The target is an oxidoreductase from Coriobacteriia, possibly a single domain of it.

Target sequence: MADQKYALLVDYTYFSGNHAAEIACKEELGLPLDQFGIKEVEVGPFRKAEGSDGDAWEWFYIPCPTSIFSEHWGTGGDKAGQRPLAVQVEESASMYYGTLEEMQAKMAEFDRPMVLFQL

Starting nanobody, numbered sequentially like the target: QVQLQESGGGLVQAGGSLRLSCAASGSIFDSYTIGWYRQAPGKQRELVAAIMSYGALYYANSVKGRFTISRDNAANTVYLQMNSLKPEDTAVYYCNVGERVSDTYVEDYWGQGTQVTVSS

Computed backbone of the complex, before any changes:
């Protein structure tokens, strides 16, 4: 029984924003033009440290897994544990996929914050 | 309109754990960003951890691997589990909920804060 939890880890510092991950996931799953497994969107907002310029909020423009992605690569999905094409094609090595434990350990290897998605 | 109340702070020895709670009155939607911030004496308030849209989780580099943010929708409460606490984690911790109103404007709500003190 696959109770294994999976995650996608995104290094927003080096994300190119060139839509390669979106296209790769569409091709891998055969999705129509208006459906996405990975969608590049702004996530946020969060407030910068108080004492900045007052209304300074940040957003990250990053590849986000949709419910379609999670159905395939999350717990019990037909592609669970298999490396997504979107992860393979991202030139900047800005995306990682694996078990939740593996992605938490991977996140700890970096000296910079990253964004974690539990699938 | 959301009102927030933090609890769970206190005095703890280095290496210990605390769990902060942020109880909300009012709806917190999945599009909102829910964050824990902290402010140490003489320093600016800084983001510690956040839950954002698409379930995106963010942790400041200084706390990743030690702190875990979570929410309980049924209890309308957000938590910060703080493990392996260090004296430099000493601060007043605040929860914040923000929603994007327009491309250039965010409306947010703050709690009153809870003191965390980590002795060496």
């Amino acid at each position: 029984m696959a109770d294994q939890k999976y995650a996608l880890l995104v290094d927003y510092t080096y994300f190119s924003g060139n839509h390669a991950a979106e296209i790769a996931c569409k091709e891998e799953l055969g999705l129509p033009l208006d459906q996405f497994g990975i969608k590049e969107v702004e996530v946020g907002p969060f407030r910068k440290a108080e004492g900045s310029d007052g209304d300074a909020w940040e957003w990250f423009y990053i590849p986000c897994p949709t419910s379609i992605f999670s159905e395939h690569w999350g717990t019990g999905g037909d592609k669970a544990g298999q490396r997504p094409l979107a992860v393979q094609v991202e030139e900047s090595a800005s995306m990682y996929y694996g078990t939740l434990e593996e992605m938490q350990a991977k996140m700890a290897e970096f000296d910079r914050p990253m964004v974690l998605f539990q699938l | 309109q959301v009102q927030l109340q933090e609890s769970g702070g206190g005095l703890v020895q280095a290496g210990g754990s605390l769990r902060l709670s942020c109880a909300a009155s009012g709806s917190i939607f999945d599009s909102y960003t829910i964050g824990w911030y902290r402010q140490a004496p003489g320093k600016q308030r800084e983001l510690v951890a956040a839950i954002m849209s698409y379930g995106a989780l963010y942790y400041a580099n200084s706390v990743k691997g030690r702190f875990t943010i979570s929410r309980d929708n049924a209890a309308n409460t957000v938590y910060l589990q703080m493990n392996s606490l260090k004296p430099e984690d000493t601060a007043v911790y605040y929860c914040n909920v923000g929603e994007r109103v327009s491309d250039t404007y965010v409306e947010d709500y703050w709690g009153q804060g809870t003191q965390v003190t980590v002795s060496s």

All structures and outcomes here came from computed predictions rather than measurements.

The first variant combined Ser53Asn, Tyr54Glu and Tyr58Leu in CDR2 with Asp108Glu in CDR3. On the target, Ser53 had grazed Glu42 through Gly44, Tyr54 had met Val41 and Cys64, Tyr58 had met Phe60 and Pro113, and Asp108 had formed a salt bridge with Arg47 beside Trp57. For these substitutions, the model expected binding to rise, and the variant became the incumbent. Asn53 hydrogen-bonded to the target's backbone at Glu42 and Gly44, plausibly because its amide reached farther than serine's hydroxyl. Leu58 exchanged the target's Phe60 for Phe46, while Glu54 and Glu108 kept their predecessors' partners. No single substitution could be credited.

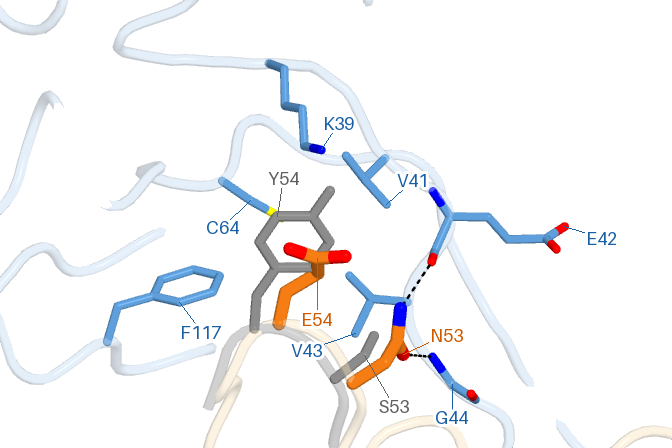
Tyr54Glu and Ser53Asn near the target's Val41 through Gly44 and Cys64, with old side chains gray, new ones orange and target residues blue. Only one of the repeated predictions is pictured each time, with dashes for its possible hydrogen bonds; the discussion ignores those that don't recur across predictions.

Next came Asn53Asp and Glu54Tyr, replacing the amide bonded to the target's backbone and the glutamate against its Val41 and Cys64. Given this pair, the binder would likely bind about the same, so the incumbent stayed. Tyr54 kept those neighbors, but Asp53 lost the hydrogen bonds, as expected of a carboxylate that cannot donate them. Either those bonds mattered little, or the tyrosine and new framework contacts compensated.

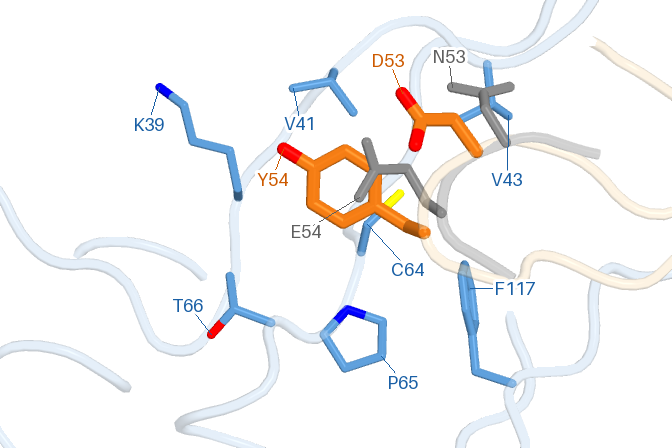
Glu54Tyr and Asn53Asp near the target's Val41, Val43 and Cys64.

Ala56Val and Val106Tyr enlarged two small residues. Ala56 had rested against the target's Phe117, and Val106 among its Pro45, Trp57 and Trp59. Here is what the pair did to predicted affinity: it lowered it sharply. The variant could not be placed reliably on the target. Crowding at either site was possible, though there were no trustworthy contacts to show it.

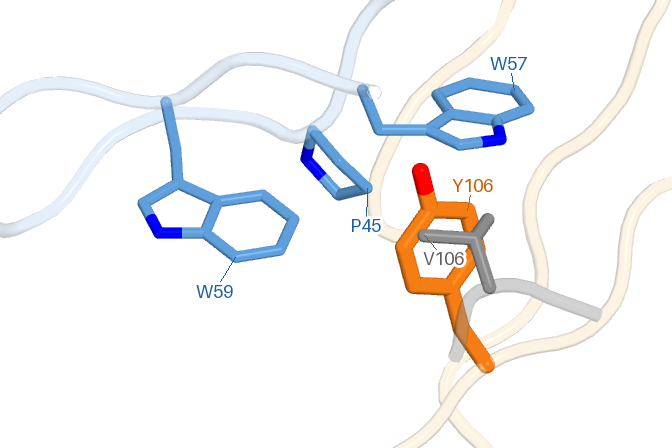
Val106Tyr laid onto the earlier pose, beside the target's Pro45, Trp57 and Trp59.

Tyr59Phe removed a hydroxyl from a residue touching the target's helical Met107. Arg100Tyr replaced a salt bridge to the target's Glu42 and contacts with its Pro45 and Trp59. For this variant, the model expected binding to fall steeply. The nanobody adopted a different pose, with Phe59 brushing the target's Phe46 and Tyr100 against its Val41. Losing the charge pair may have helped dislodge it.

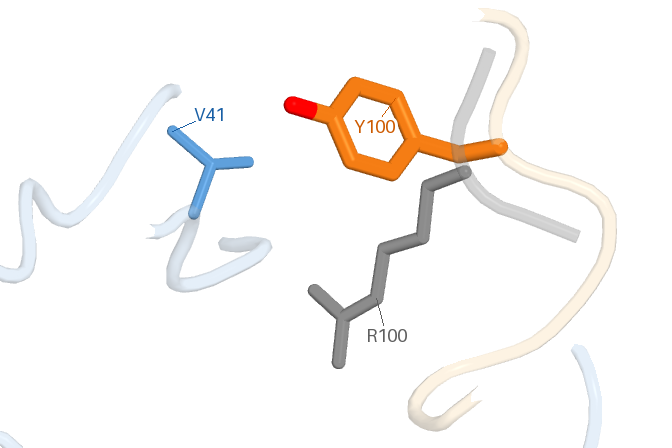
Arg100Tyr near the target's Val41, with the old binder laid onto the new pose.

Val106Arg and Glu108Tyr both altered CDR3. The valine had sat among the target's proline and tryptophan rings, and the glutamate had paired with its Arg47. With these changes, the binder would likely bind far worse. No dependable pose emerged. Placing a positive charge near that target arginine while removing its acidic partner was a plausible cause.

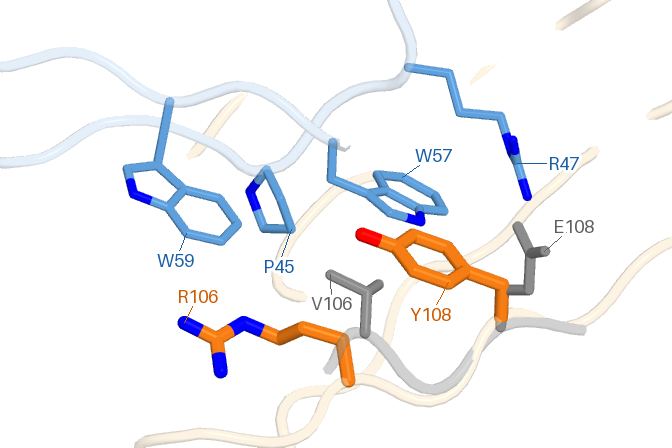
Glu108Tyr and Val106Arg laid onto the earlier pose, near the target's Pro45, Arg47, Trp57 and Trp59.

Met52Ala shortened a side chain touching the target's Val43, Gly44 and Phe46, while Thr104Ser changed one with no lasting target contact. The predicted effect was to raise affinity, and this variant became the incumbent. Ala52 retained the target's Gly44 and Phe46, and the binder's Ala50 now reached Phe46 too. Ser104 remained uninvolved. Less bulk may have let CDR2 settle closer, although the substitutions were not tested separately.

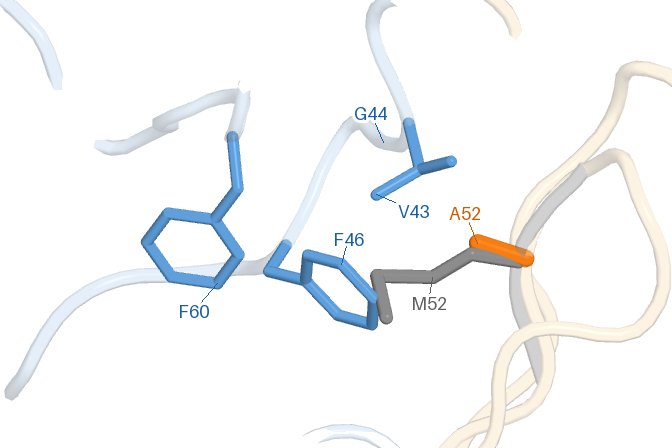
Met52Ala beside the target's Val43, Gly44, Phe46 and Phe60.

Another variant carried Ala52Ser, Leu58Ile, Tyr59Phe and Asn96Phe. On the target, Ala52 had touched Gly44 and Phe46, Leu58 had touched Phe46 and Pro113, Tyr59 had met Met107, and Asn96 had grazed Trp57. The model expected binding to drop markedly. In a shifted pose, Ile58 reached the target's Tyr12, Val43 and Ile62, and Phe96 met its Trp57. However, the binder's Thr33 lost its hold on the target's Pro45, and position 59 left Met107. Extra hydrophobic contact apparently could not replace the earlier fit.

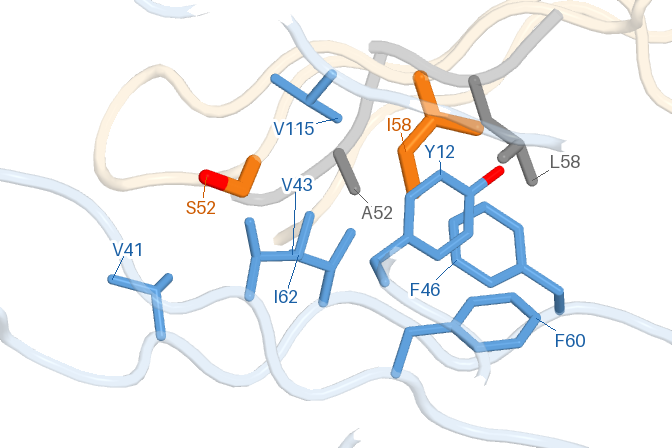
Leu58Ile and Ala52Ser near the target's Tyr12, Val43, Phe46 and Ile62.

Thr33Tyr replaced a CDR1 residue hydrogen-bonded to the target's backbone at Gly44 and Pro45. Leu58Gln accompanied it, at the contact with the target's Phe46 and Pro113. Given these substitutions, the binder would likely bind much less well. Tyr33 lay against the target's Pro45, Phe46 and Trp57 without the hydrogen bonds, and Gln58 lost Pro113. Threonine's short reach probably suited that backbone better, and a polar amide may have been a poor replacement for leucine.

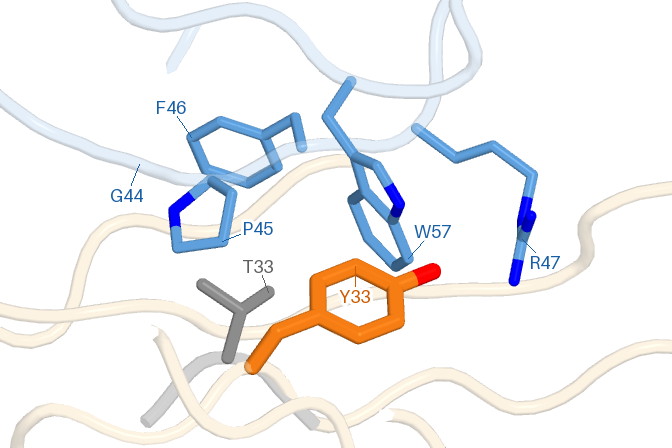
Thr33Tyr beside the target's Gly44, Pro45, Phe46 and Trp57.

Ile34Leu changed a CDR1 residue with no persistent target contact, and Gly98Ala a CDR3 residue that only skimmed the target's Pro45 and Trp57. Here the computed effect was higher affinity, making this variant the incumbent. Ala98 rested against the target's Trp57, and the binder's Tyr37 gained a hydrogen bond to the target's Arg47. The added methyl may have filled a small gap or stiffened the loop. Leu34 stayed off the interface, though an indirect contribution remained possible.

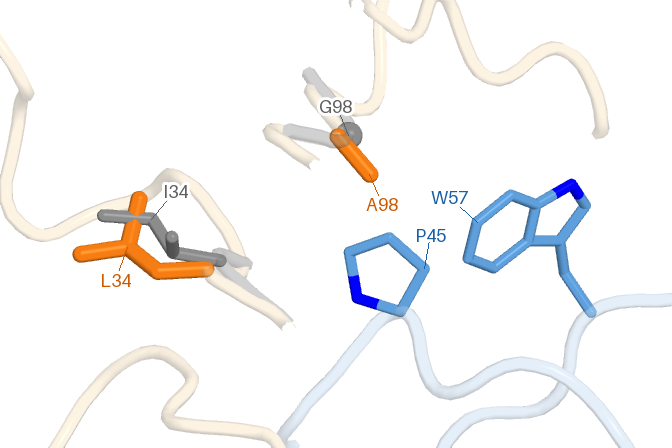
Gly98Ala and Ile34Leu, with the target's Pro45 and Trp57.

Thr33Trp and Glu54Ile followed. The threonine had bonded to the target's Gly44 and Pro45, and the glutamate had lain against its Val41, Val43 and Cys64. For this pair, the model expected a large fall in binding and found no convincing arrangement. As with tyrosine, a large ring at position 33 probably could not reproduce threonine's backbone bonds. The isoleucine's share was unknown.

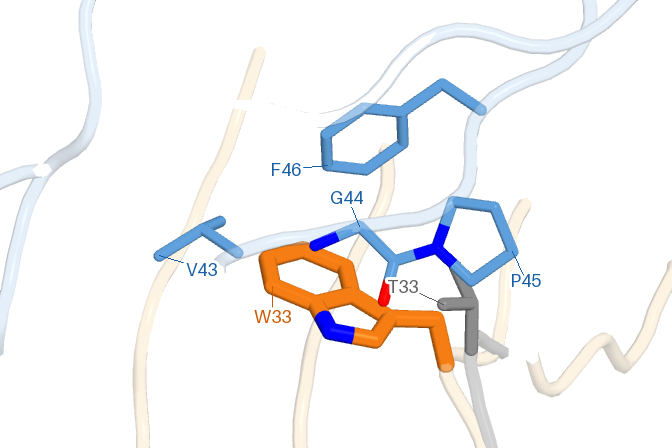
Thr33Trp near the target's Val43, Gly44, Pro45 and Phe46.

Ala50Ile enlarged a residue against the target's Phe46, and Val106Phe one among its Pro45, Trp57 and Trp59. So modified, the binder would likely bind far more weakly. Ile50 kept its partner, but Phe106 retained only the target's Trp57, and the binder's Tyr37 lost its hydrogen bond. Larger side chains made fewer contacts, suggesting that the shape of this surface mattered more than added hydrophobic area.

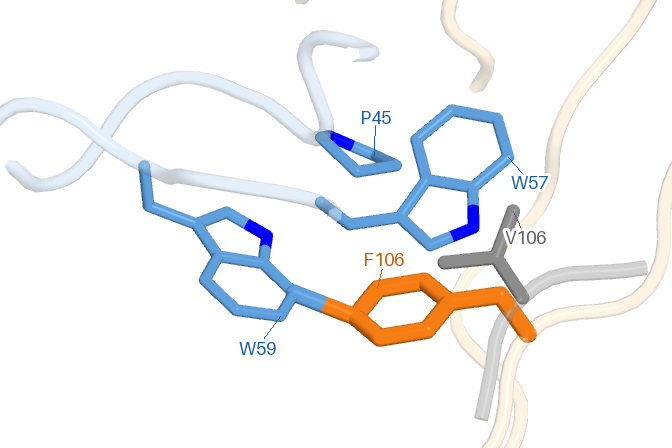
Val106Phe beside the target's Pro45, Trp57 and Trp59.

Ala52Met and Leu58Tyr restored starting residues, alongside Ala56Leu and Asn96Gln. On the target, Ala52 and Leu58 had shared Phe46, Ala56 had touched Val43 and Phe117, and Asn96 had brushed Arg47 and Trp57. Together, the changes greatly lowered predicted affinity and left the pose unresolved. Because the starting binder had accommodated Met52 and Tyr58, suspicion fell more on the enlarged residues at 56 and 96, or on their combined bulk.

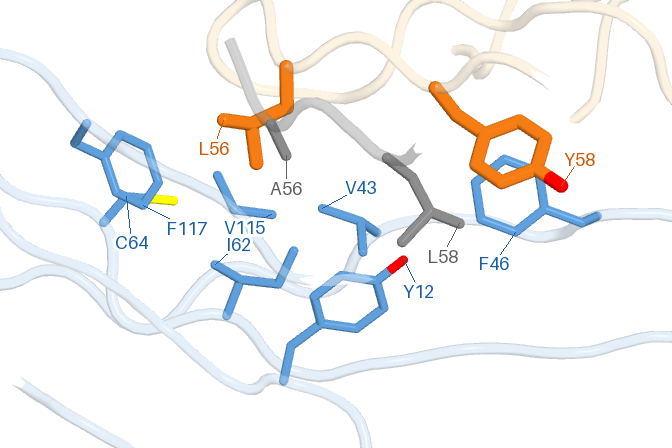
Ala56Leu and Leu58Tyr near the target's Val43, Phe46 and Phe117.

Asn96Phe was then paired with Arg100Met. The asparagine had made only glancing contacts, whereas the arginine had bridged to the target's Glu42 and leaned on its Trp59. The model expected binding to fall substantially and offered no credible complex. Methionine preserved a long side chain without the charge, which again pointed to the salt bridge, although Phe96 could also have been responsible.

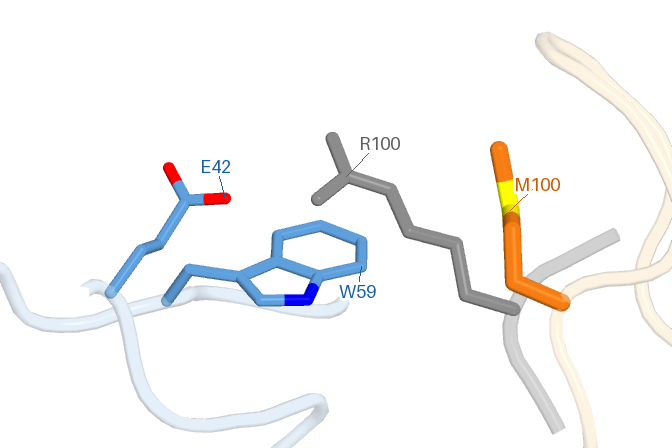
Arg100Met laid onto the earlier pose, beside the target's Glu42 and Trp59.

Thr33Asp, Ala52Gly and Asn53Arg changed residues lining the target's Glu42 through Phe46, and Glu108Asp shortened the partner of its Arg47. Given this set, the binder would likely bind far worse. The pose slid. Asp33 kept a hydrogen bond to the target's Gly44 but not Pro45, Gly52 and Arg53 made little contact, and Asp108 lost the salt bridge. Aspartate had formed that bridge in the starting binder, so its loss probably reflected the shift more than inadequate length.

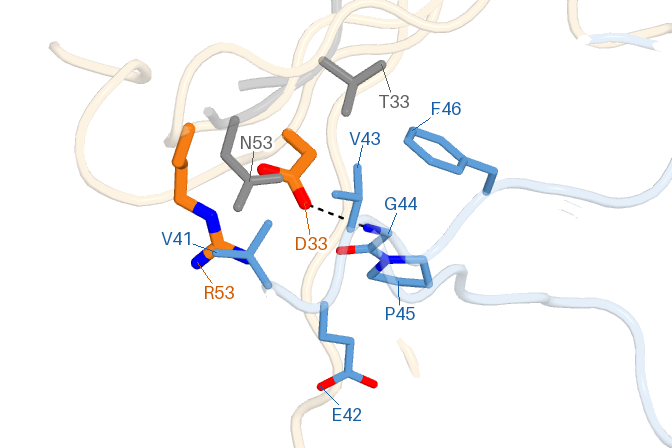
Thr33Asp and Asn53Arg along the target's Val41 through Phe46.

Leu58Tyr and Tyr59Leu came with Ala98Tyr and Arg100Trp. The first two positions had touched the target's Phe46, Pro113 and Met107, and the latter two its Trp57, Trp59 and Glu42. The modelled result was much lower affinity, with no reliable placement. A ring may not have fitted where alanine's methyl had, and tryptophan could not supply arginine's charge, but the causes could not be separated.

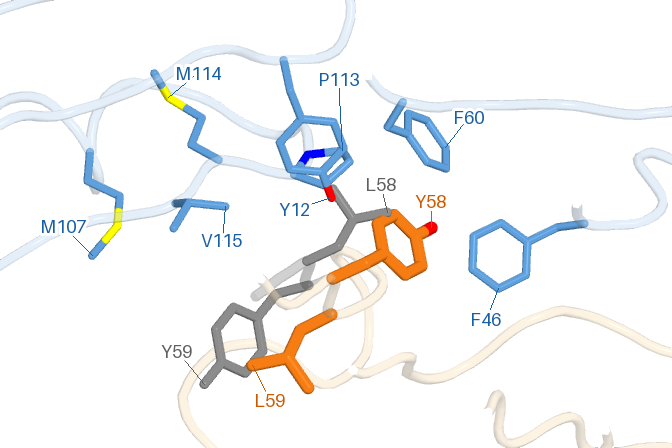
Leu58Tyr and Tyr59Leu near the target's Phe46, Met107 and Pro113.

Gly55Phe added a side chain where the binder had only skirted the target's Leu116 and Phe117. Val106Met lengthened the residue among the target's Pro45, Trp57 and Trp59. For these, the model expected binding to decline sharply. Met106 kept valine's partners, and Phe55 reached the target's Val43, Ile62, Cys64 and Val115. Yet the pose moved, and the binder's Asn53 lost its bond to the target's Glu42. Making room for the ring may have displaced CDR2.

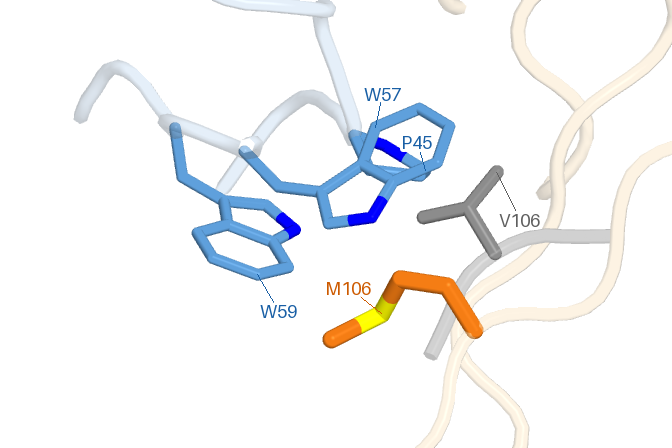
Val106Met beside the target's Pro45, Trp57 and Trp59.

Asn53Asp, Ala56Lys, Leu58Phe and Asn96Asp were tried together. On the target, Asn53 had bonded to the backbone, Ala56 had touched Val43 and Phe117, Leu58 had touched Phe46 and Pro113, and Asn96 had grazed Arg47 and Trp57. With this combination, the binder would likely bind much worse, and its position could not be established. Asp53 had been tolerated earlier, so a long, charged lysine in alanine's hydrophobic niche was a likelier, though unproven, cause.

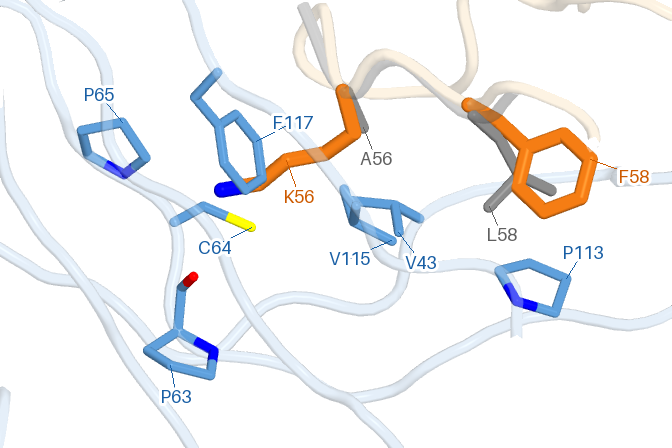
Leu58Phe and Ala56Lys laid onto the earlier pose, near the target's Val43, Pro113, Val115 and Phe117.

The best design carried Ile34Leu, Met52Ala, Ser53Asn, Tyr54Glu, Tyr58Leu, Gly98Ala, Thr104Ser and Asp108Glu. It had a confidently modelled interface and was predicted to bind far better than the starting nanobody.

Final sequence: QVQLQESGGGLVQAGGSLRLSCAASGSIFDSYTLGWYRQAPGKQRELVAAIANEGALLYANSVKGRFTISRDNAANTVYLQMNSLKPEDTAVYYCNVAERVSDSYVEEYWGQGTQVTVSS

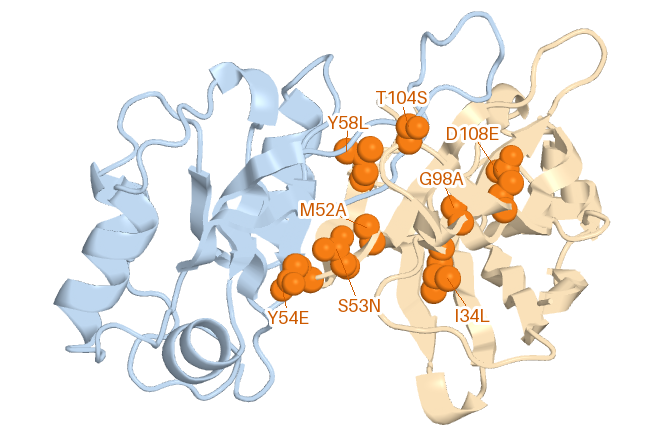
The final complex, with the target pale blue, the binder pale orange and side chains that differ from the start as orange spheres.

Against this target, the predictions favored short polar side chains along the backbone from Glu42 to Pro45, supplied by the binder's Thr33 and, less critically, Asn53. They favored compact nonpolar residues against the target's rings: alanines at 50 and 52 and leucine at 58 by Phe46, alanine at 56 by Phe117, and alanine at 98 and valine at 106 by Trp57. Binder position 54 accepted glutamate or tyrosine.

The favored designs also matched charges, with the binder's Arg100 opposite the target's Glu42 and an acid at 108 opposite its Arg47. They kept the binder's Tyr59 against the target's Met107, along with hydrogen bonds to the target's backbone from Leu57, Asn61 and Lys64, positions that were never varied. Although every variant combined substitutions, the predictions consistently argued against removing either charge, replacing Thr33, or adding bulk at binder positions 56 and 106.